The starting design was a 119-residue nanobody set against a universal stress protein family protein from Anaerotignum, with all three of its binding loops (CDRs) gathered around a stretch of loop near the target's C-terminus.

Target sequence: MKTKKENILVLVTAGKESKRFMELAKDAAKAGNGDLYILHVAQGENILESGEMYEMQRLANYGCRLGGQVCLCCEQDVAAYISRFAREKDITGVLLEPPVKKEKKSIWKELLERIAALLPPGTCLLSERELAAAAV

Starting nanobody: QVQLVESGGGLVQAGGTLKLSCAASGSNLRPPEMAWYRQAPGKQRELVASITWLRVTNYADSVKGRFTISKDNAENTLYLRMNSLKPEDTAVYYCKATWLLVDGYVDYWGQGTQVTVSS

The two are predicted to dock like this:
Amino acid sequence: MKTKKENILVLVTAGKESKRFMELAKDAAKAGNGDLYILHVAQGENILESGEMYEMQRLANYGCRLGGQVCLCCEQDVAAYISRFAREKDITGVLLEPPVKKEKKSIWKELLERIAALLPPGTCLLSERELAAAAV
Amino acid sequence: QVQLVESGGGLVQAGGTLKLSCAASGSNLRPPEMAWYRQAPGKQRELVASITWLRVTNYADSVKGRFTISKDNAENTLYLRMNSLKPEDTAVYYCKATWLLVDGYVDYWGQGTQVTVSS
Repeated sequence: MKTKKENILVLVTAGKESKRFMELAKDAAKAGNGDLYILHVAQGENILESGEMYEMQRLANYGCRLGGQVCLCCEQDVAAYISRFAREKDITGVLLEPPVKKEKKSIWKELLERIAALLPPGTCLLSERELAAAAV
Repeated sequence: QVQLVESGGGLVQAGGTLKLSCAASGSNLRPPEMAWYRQAPGKQRELVASITWLRVTNYADSVKGRFTISKDNAENTLYLRMNSLKPEDTAVYYCKATWLLVDGYVDYWGQGTQVTVSS
């Protein structure tokens, strides 16, 4: 039986849940016989603070140890970049790490809506709910 | 706007076979989960079978071994092949697809297709 390869992209925020989201995405990629991609995209010229750059480096190293390809980028249109990335890497499932709290949730909702509109046809948007259920 | 269109229902004698189809349209994205439910007269709607984006399946005990859920990702079409049908399988069968949206999951339902199994 021929099984379709499921390449998984996880979008991380350098938050306290980022390692867990990377692990979920790795498990999903393994279950789908595909590759793991880890992406952090900062909007515009908003460069991470020195401390956040250090944490992103630690997360990038962790992502590499999980066997993932790690990309850290700055872009004006984050959703458009994610769409191009998904096309270029043949991404079939996208897991998004939600922001830590409140004032960023409306921006997150707008980003999610735009990502959903721009992703290549056949892409599956995923949450931790689907990935936790798949571990059963 | 997402639409689910079901087909394949009908009248069949006990022991017979039917194949239900559900075509999803209105979204370019693949739903993370699709399912078949059924509702017999006077009963609550119950899960018959489900399939995830990784093709992991789950079946109600009453249909396990007799029914097979599958999907064609290229056409966003969900199938239910029903073998060894029994009168107690008589029900309206509904296709369900679930998508992740901003405020959580949204379920979309088909119109239902009648399956009647005679003795």

All structures and binding effects described here were predicted by computation, and none was measured in a laboratory. Residues are numbered sequentially along each chain, not by an antibody scheme.

In CDR1, N28 and R30 paired their backbones with the target's G122 and T123, with L29 and P32 packed alongside. In CDR2, W53 lay against the target's E6, I8, A28, C124, L126 and L131. CDR3 reached from the helix carrying the target's K109 across to its S127, R129 and E130. Each mutant was made from the best design so far, called the current lead, and compared with it.

According to the prediction, R30K made the binder worse at holding the target. The CDR1 arginine had formed a salt bridge with the target's E6 and hydrogen bonds to the backbone of T92 and G122. Lysine kept the backbone pairing with T123 but lost those interactions, and its charge sat near the target's like-charged K4. Positive charge alone was apparently no substitute for arginine's broad, hydrogen-bonding tip.

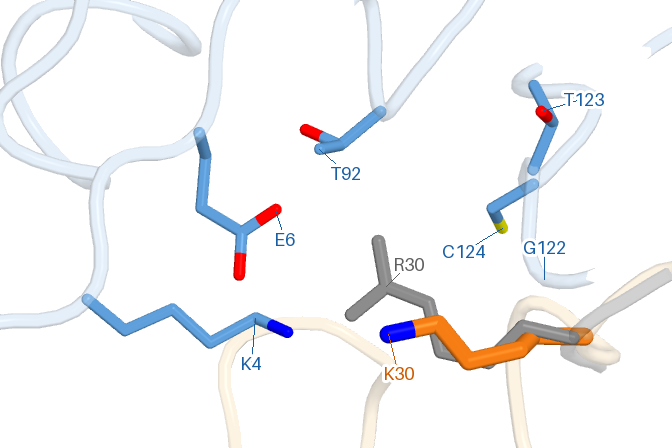
R30K beside target K4, E6, T92 and G122 to C124, with the old side chain gray, the new one orange and target residues blue. Each close-up shows one of several predicted models, with close polar atoms joined by dashes; the discussion ignores those that don't recur across predictions.

Y105D, in CDR3, left modelled target engagement comparable to that of the current lead. Tyrosine had rested against the target's R129 and E130 and hydrogen-bonded to S127 and E130. Aspartate kept only the bond to S127, suggesting that the ring added little here. The starting design remained the lead.

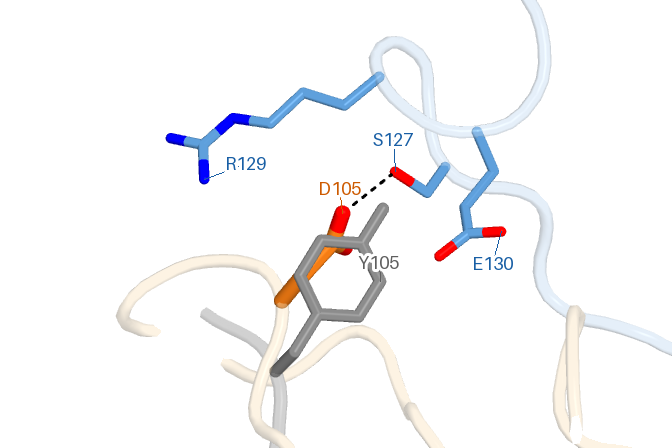
Y105D with target S127, R129 and E130.

The computed effect of T98R+L100N+L101M on binding was an improvement, and this CDR3 mutant became the current lead. L100 had leaned on the target's L126 and S127, whereas asparagine hydrogen-bonded to R129, E130 and the backbone of L125. The binder's M101 only grazed the target's L112, and position 98 made no lasting contact before or after. Nearby, V102 gained contact with the target's W108, while the binder's D103 lost its salt bridge and Y105 its hydrogen bonds. The new polar contacts were a plausible cause, but this mutant could not separate the three mutations.

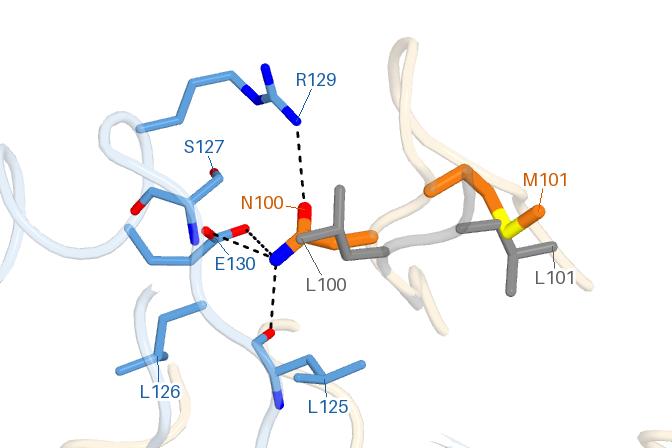
L100N+L101M with target L125, L126, S127, R129 and E130.

N100Q was predicted to loosen the binder's hold. Glutamine lay against the target's L125 and S127 and hydrogen-bonded to S127, but gave up asparagine's bonds to R129, E130 and the L125 backbone. Both residues end in an amide, so the extra carbon probably put that group out of register with its partners. N100 stayed.

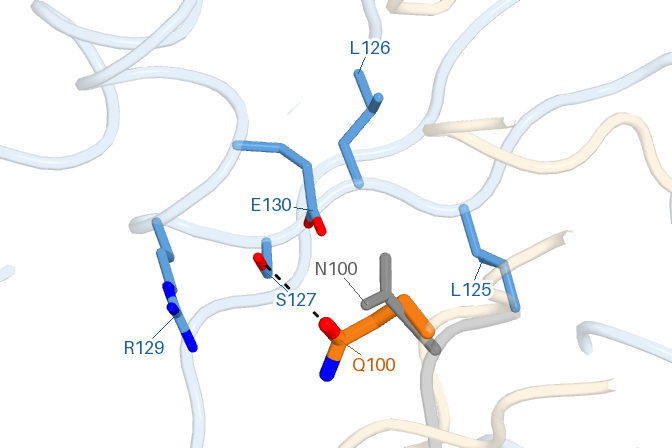
N100Q with target L125 to S127, R129 and E130.

With L29F, in CDR1, predicted engagement fell far below that of the current lead. Leucine had nestled among the target's A116, T123 and L125. The phenylalanine could not be placed reliably, so there were no new contacts to interpret. One possibility was that the rigid ring was too large for the space that leucine filled.

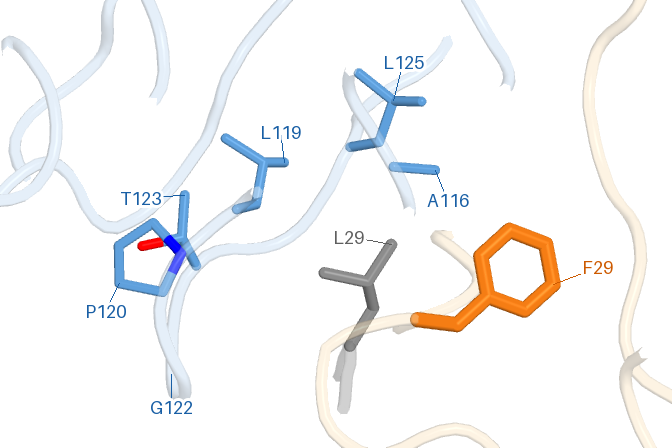
L29F with target A116, L119, T123 and L125.

The expected effect of L54W on binding, judged against the current lead, was a reduction. This CDR2 leucine had touched the target's E6 and A31, while tryptophan spread over A28, A31, L131 and A134. The contacts did not explain the loss, and covering more hydrophobic surface was no guarantee of a gain. L54 was retained.

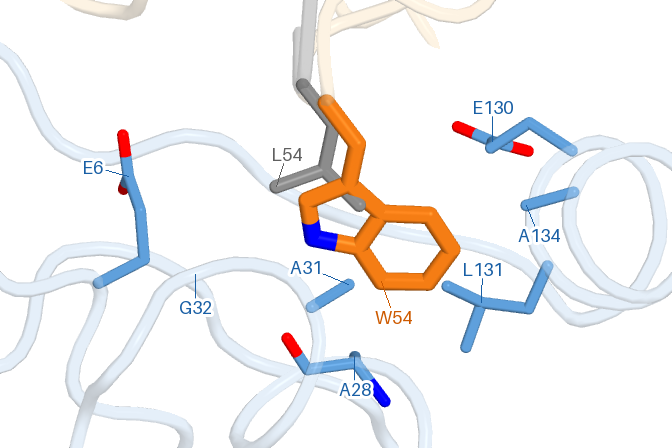
L54W with target E6, A28, A31, L131 and A134.

According to the prediction, P32V made the binder better at holding the target, and it was carried forward. Valine touched the same target residues as proline, C124 and E130. The differences appeared in CDR3: D103 regained its salt bridge to the target's K109 and Y105 its hydrogen bond to E130, while N100 lost its bond to the target's L125 and V102 left W108. Removing proline's backbone constraint from CDR1 may have let the loops settle differently.

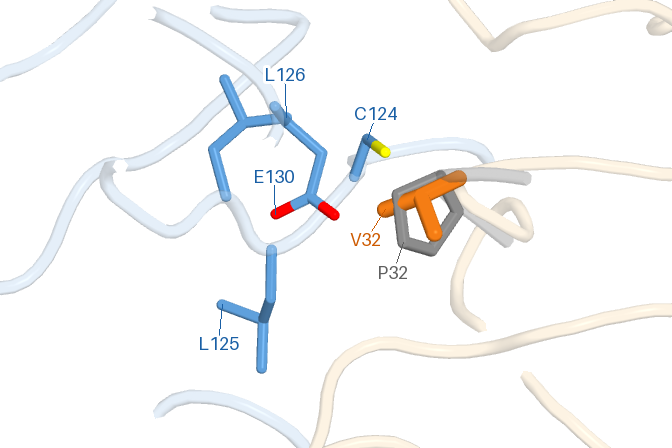
P32V with target C124, L125, L126 and E130.

V102R gave computed engagement comparable to that of the new lead and was not kept. The CDR3 valine had touched the target's K109 and L112, and arginine touched only K109. Neither losing the leucine contact nor putting a positive residue beside a lysine carried an evident net cost.

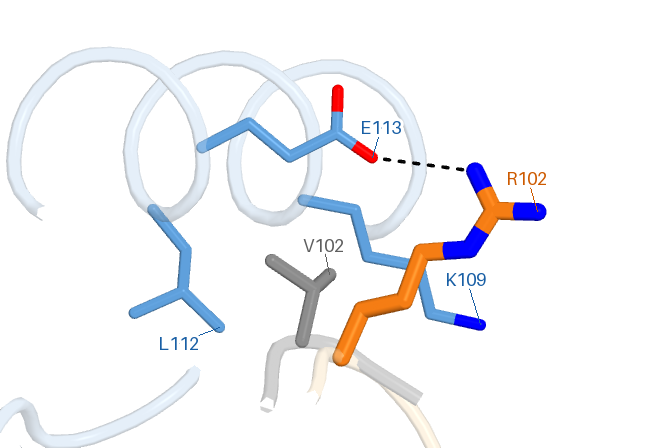
V102R with target K109, L112 and E113.

The predicted effect of T52N+N100L+Y105N on binding was a reduction. Position 52, in CDR2, had no stable contact in either form. Restoring leucine at 100 traded hydrogen bonds to the target's S127 and E130 for packing along L125 to S127. Asparagine at 105 merely brushed the target's R129 and E130, to which tyrosine had been hydrogen-bonded. The result fitted a preference for asparagine at 100, although the other mutations may have contributed.

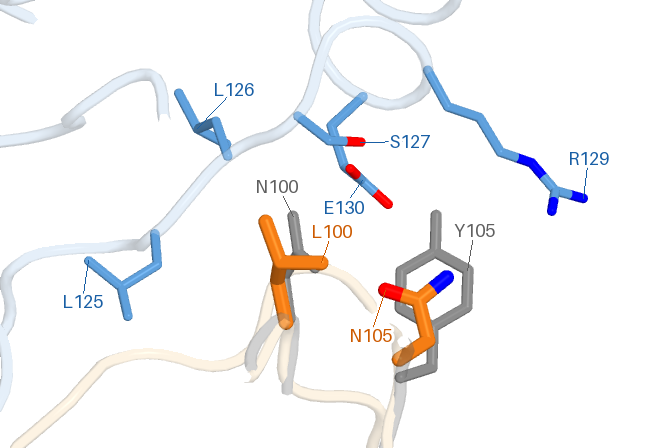
N100L+Y105N with target L125 to S127, R129 and E130.

In the model, G104E made the binder no better or worse at holding the target. The CDR3 glycine had no persistent contact, and glutamate only just reached the target's K109. The opposite charges formed no salt bridge, which may be why nothing was gained. Glycine stayed.

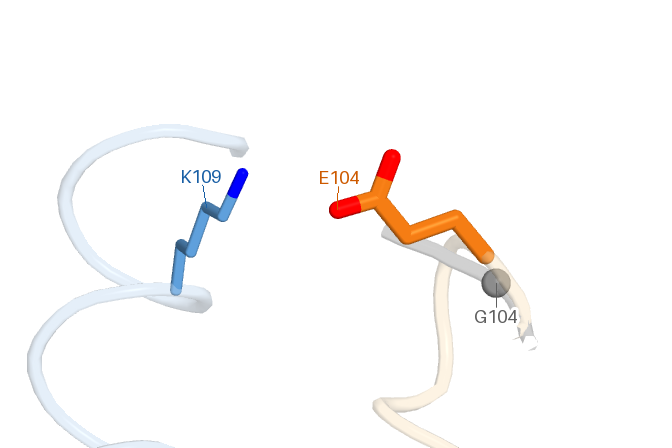
G104E with target K109.

R30Y reduced predicted engagement relative to the current lead. Tyrosine preserved the backbone pairing with the target's T123 and still lay against G122, but lost the salt bridge to E6, the hydrogen bonds to T92 and G122, and the contact with C124. The binder's W53 also slipped off E6. Lysine and tyrosine had now forfeited the same interactions, which strengthened the case that arginine's side chain mattered.

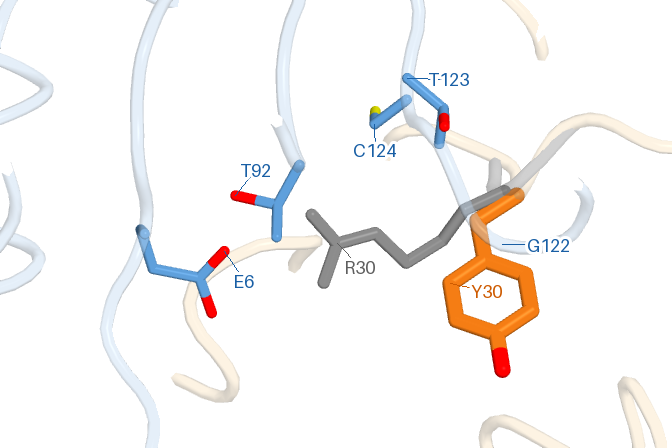
R30Y with target E6, T92, G122, T123 and C124.

Judged against the current lead, the computed effect of L29S was weaker binding. Serine touched the target's L119 in place of A116, T123 and L125. Its neighbours suffered too: N28 lost its backbone bond to the target's G122, and R30 its bond to T92. Taken with the phenylalanine result, this suggested that a medium-sized hydrophobic side chain at 29 helped seat CDR1.

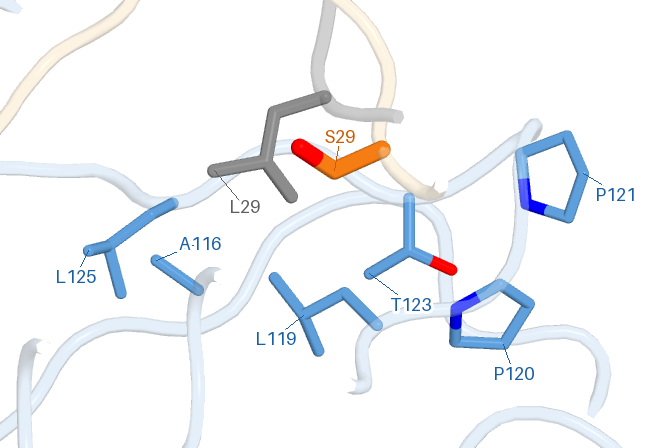
L29S with target A116, L119, T123 and L125.

Y105D, tried again on the newer lead, was predicted to leave the binder's hold about the same. Tyrosine's packing and hydrogen bonds with the target's R129 and E130 gave way to a salt bridge with R129, but the aspartate also sat near the negative E130. Gains and losses plausibly cancelled, and Y105 remained.

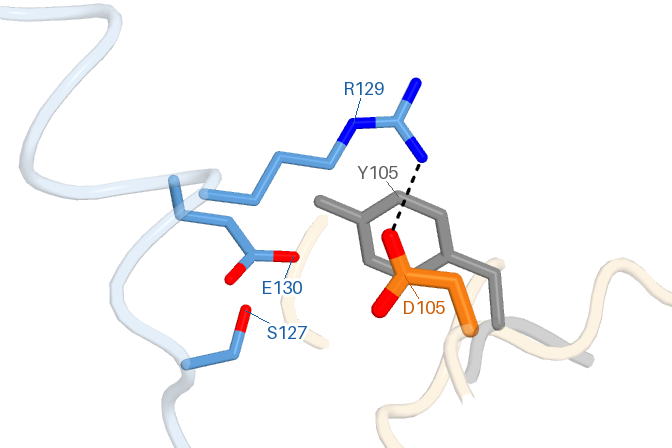
Y105D beside target S127, R129 and E130.

With N28Y, modelled engagement was comparable to that of the current lead. Tyrosine kept this CDR1 position's contact with the target's P121 and its backbone pairing with G122. It added packing against A117 and hydrogen bonds to the backbone of A116 and A117. Why these brought no benefit was not clear from the contacts, and N28 was kept.

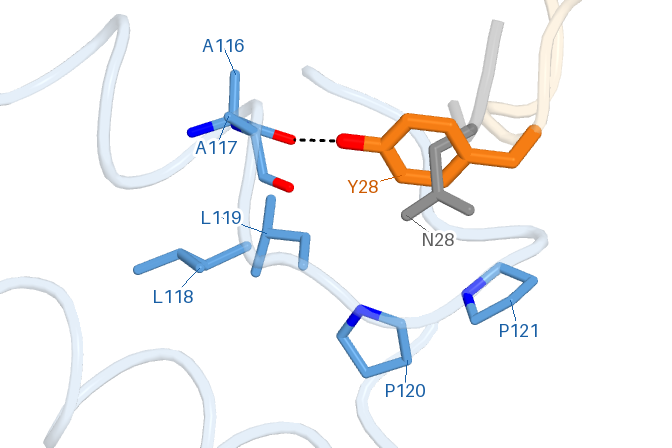
N28Y with target A116 to P121.

The expected effect of V32H on binding was neutral, so valine stayed. Histidine touched the target's E130 but not C124. The binder's N100 recovered its bond to the target's L125 backbone, while L29 and W53 lost some packing. That such different residues did about equally well suggested that the earlier gain came more from removing proline than from valine's particular shape.

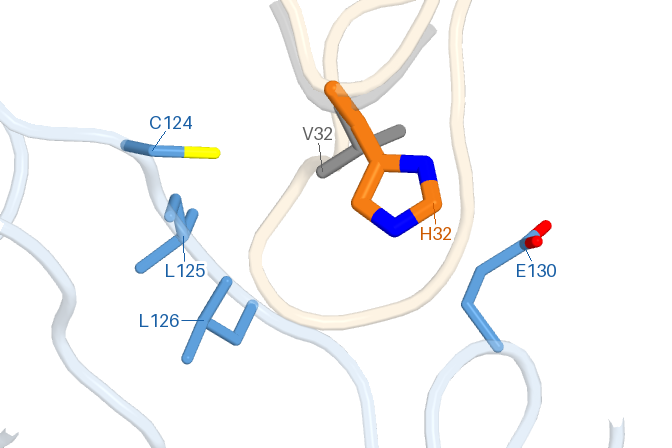
V32H with target C124, L125, L126 and E130.

According to the prediction, V102D made the binder better at holding the target, and it became the current lead. Aspartate stayed against the target's K109 and let go of L112. The binder's N100 regained its hydrogen bond to the target's L125 backbone, while L29 lost contact with L125 and D103 lost its salt bridge to K109. Since arginine had been neutral here, a negative charge may have suited this lysine-rich helix, although D102 made no salt bridge itself.

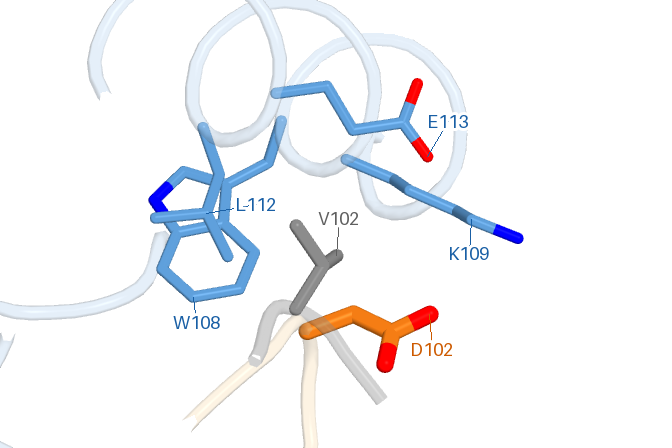
V102D with target W108, K109, L112 and E113.

The best design overall carried P32V+T98R+L100N+L101M+V102D. It was predicted to bind far better than the starting nanobody, and its interface was modelled with confidence.

Final nanobody: QVQLVESGGGLVQAGGTLKLSCAASGSNLRPVEMAWYRQAPGKQRELVASITWLRVTNYADSVKGRFTISKDNAENTLYLRMNSLKPEDTAVYYCKARWNMDDGYVDYWGQGTQVTVSS

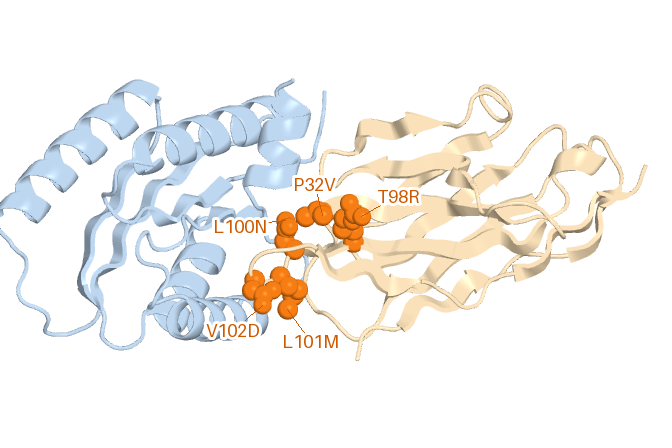
The final complex, with the target pale blue, the binder pale orange and the side chains that differ from the start shown as orange spheres.

Against this target, the predictions favored a CDR1 whose backbone paired with the target's G122 and T123, supported by leucine at 29 and by arginine at 30 reaching the target's E6 and T92. Valine served better than proline at 32, and histidine did about as well as valine. In CDR2, W53 covered a largely hydrophobic patch, though no mutation tested it, and leucine was preferred to tryptophan at 54.

In CDR3, the predictions favored short polar side chains: asparagine at 100, bonding to the target's L125 backbone, S127 and E130, and aspartate at 102, beside the target's K109. The neighbouring D103 ended in a salt bridge with the target's K105. R98 and M101 were never tested alone, and binder positions 28, 104 and 105 tolerated the single mutations tried without gaining from them. The changes to avoid were replacing R30, lengthening N100, putting a bulky ring at 54, and making L29 either small and polar or, above all, large and aromatic.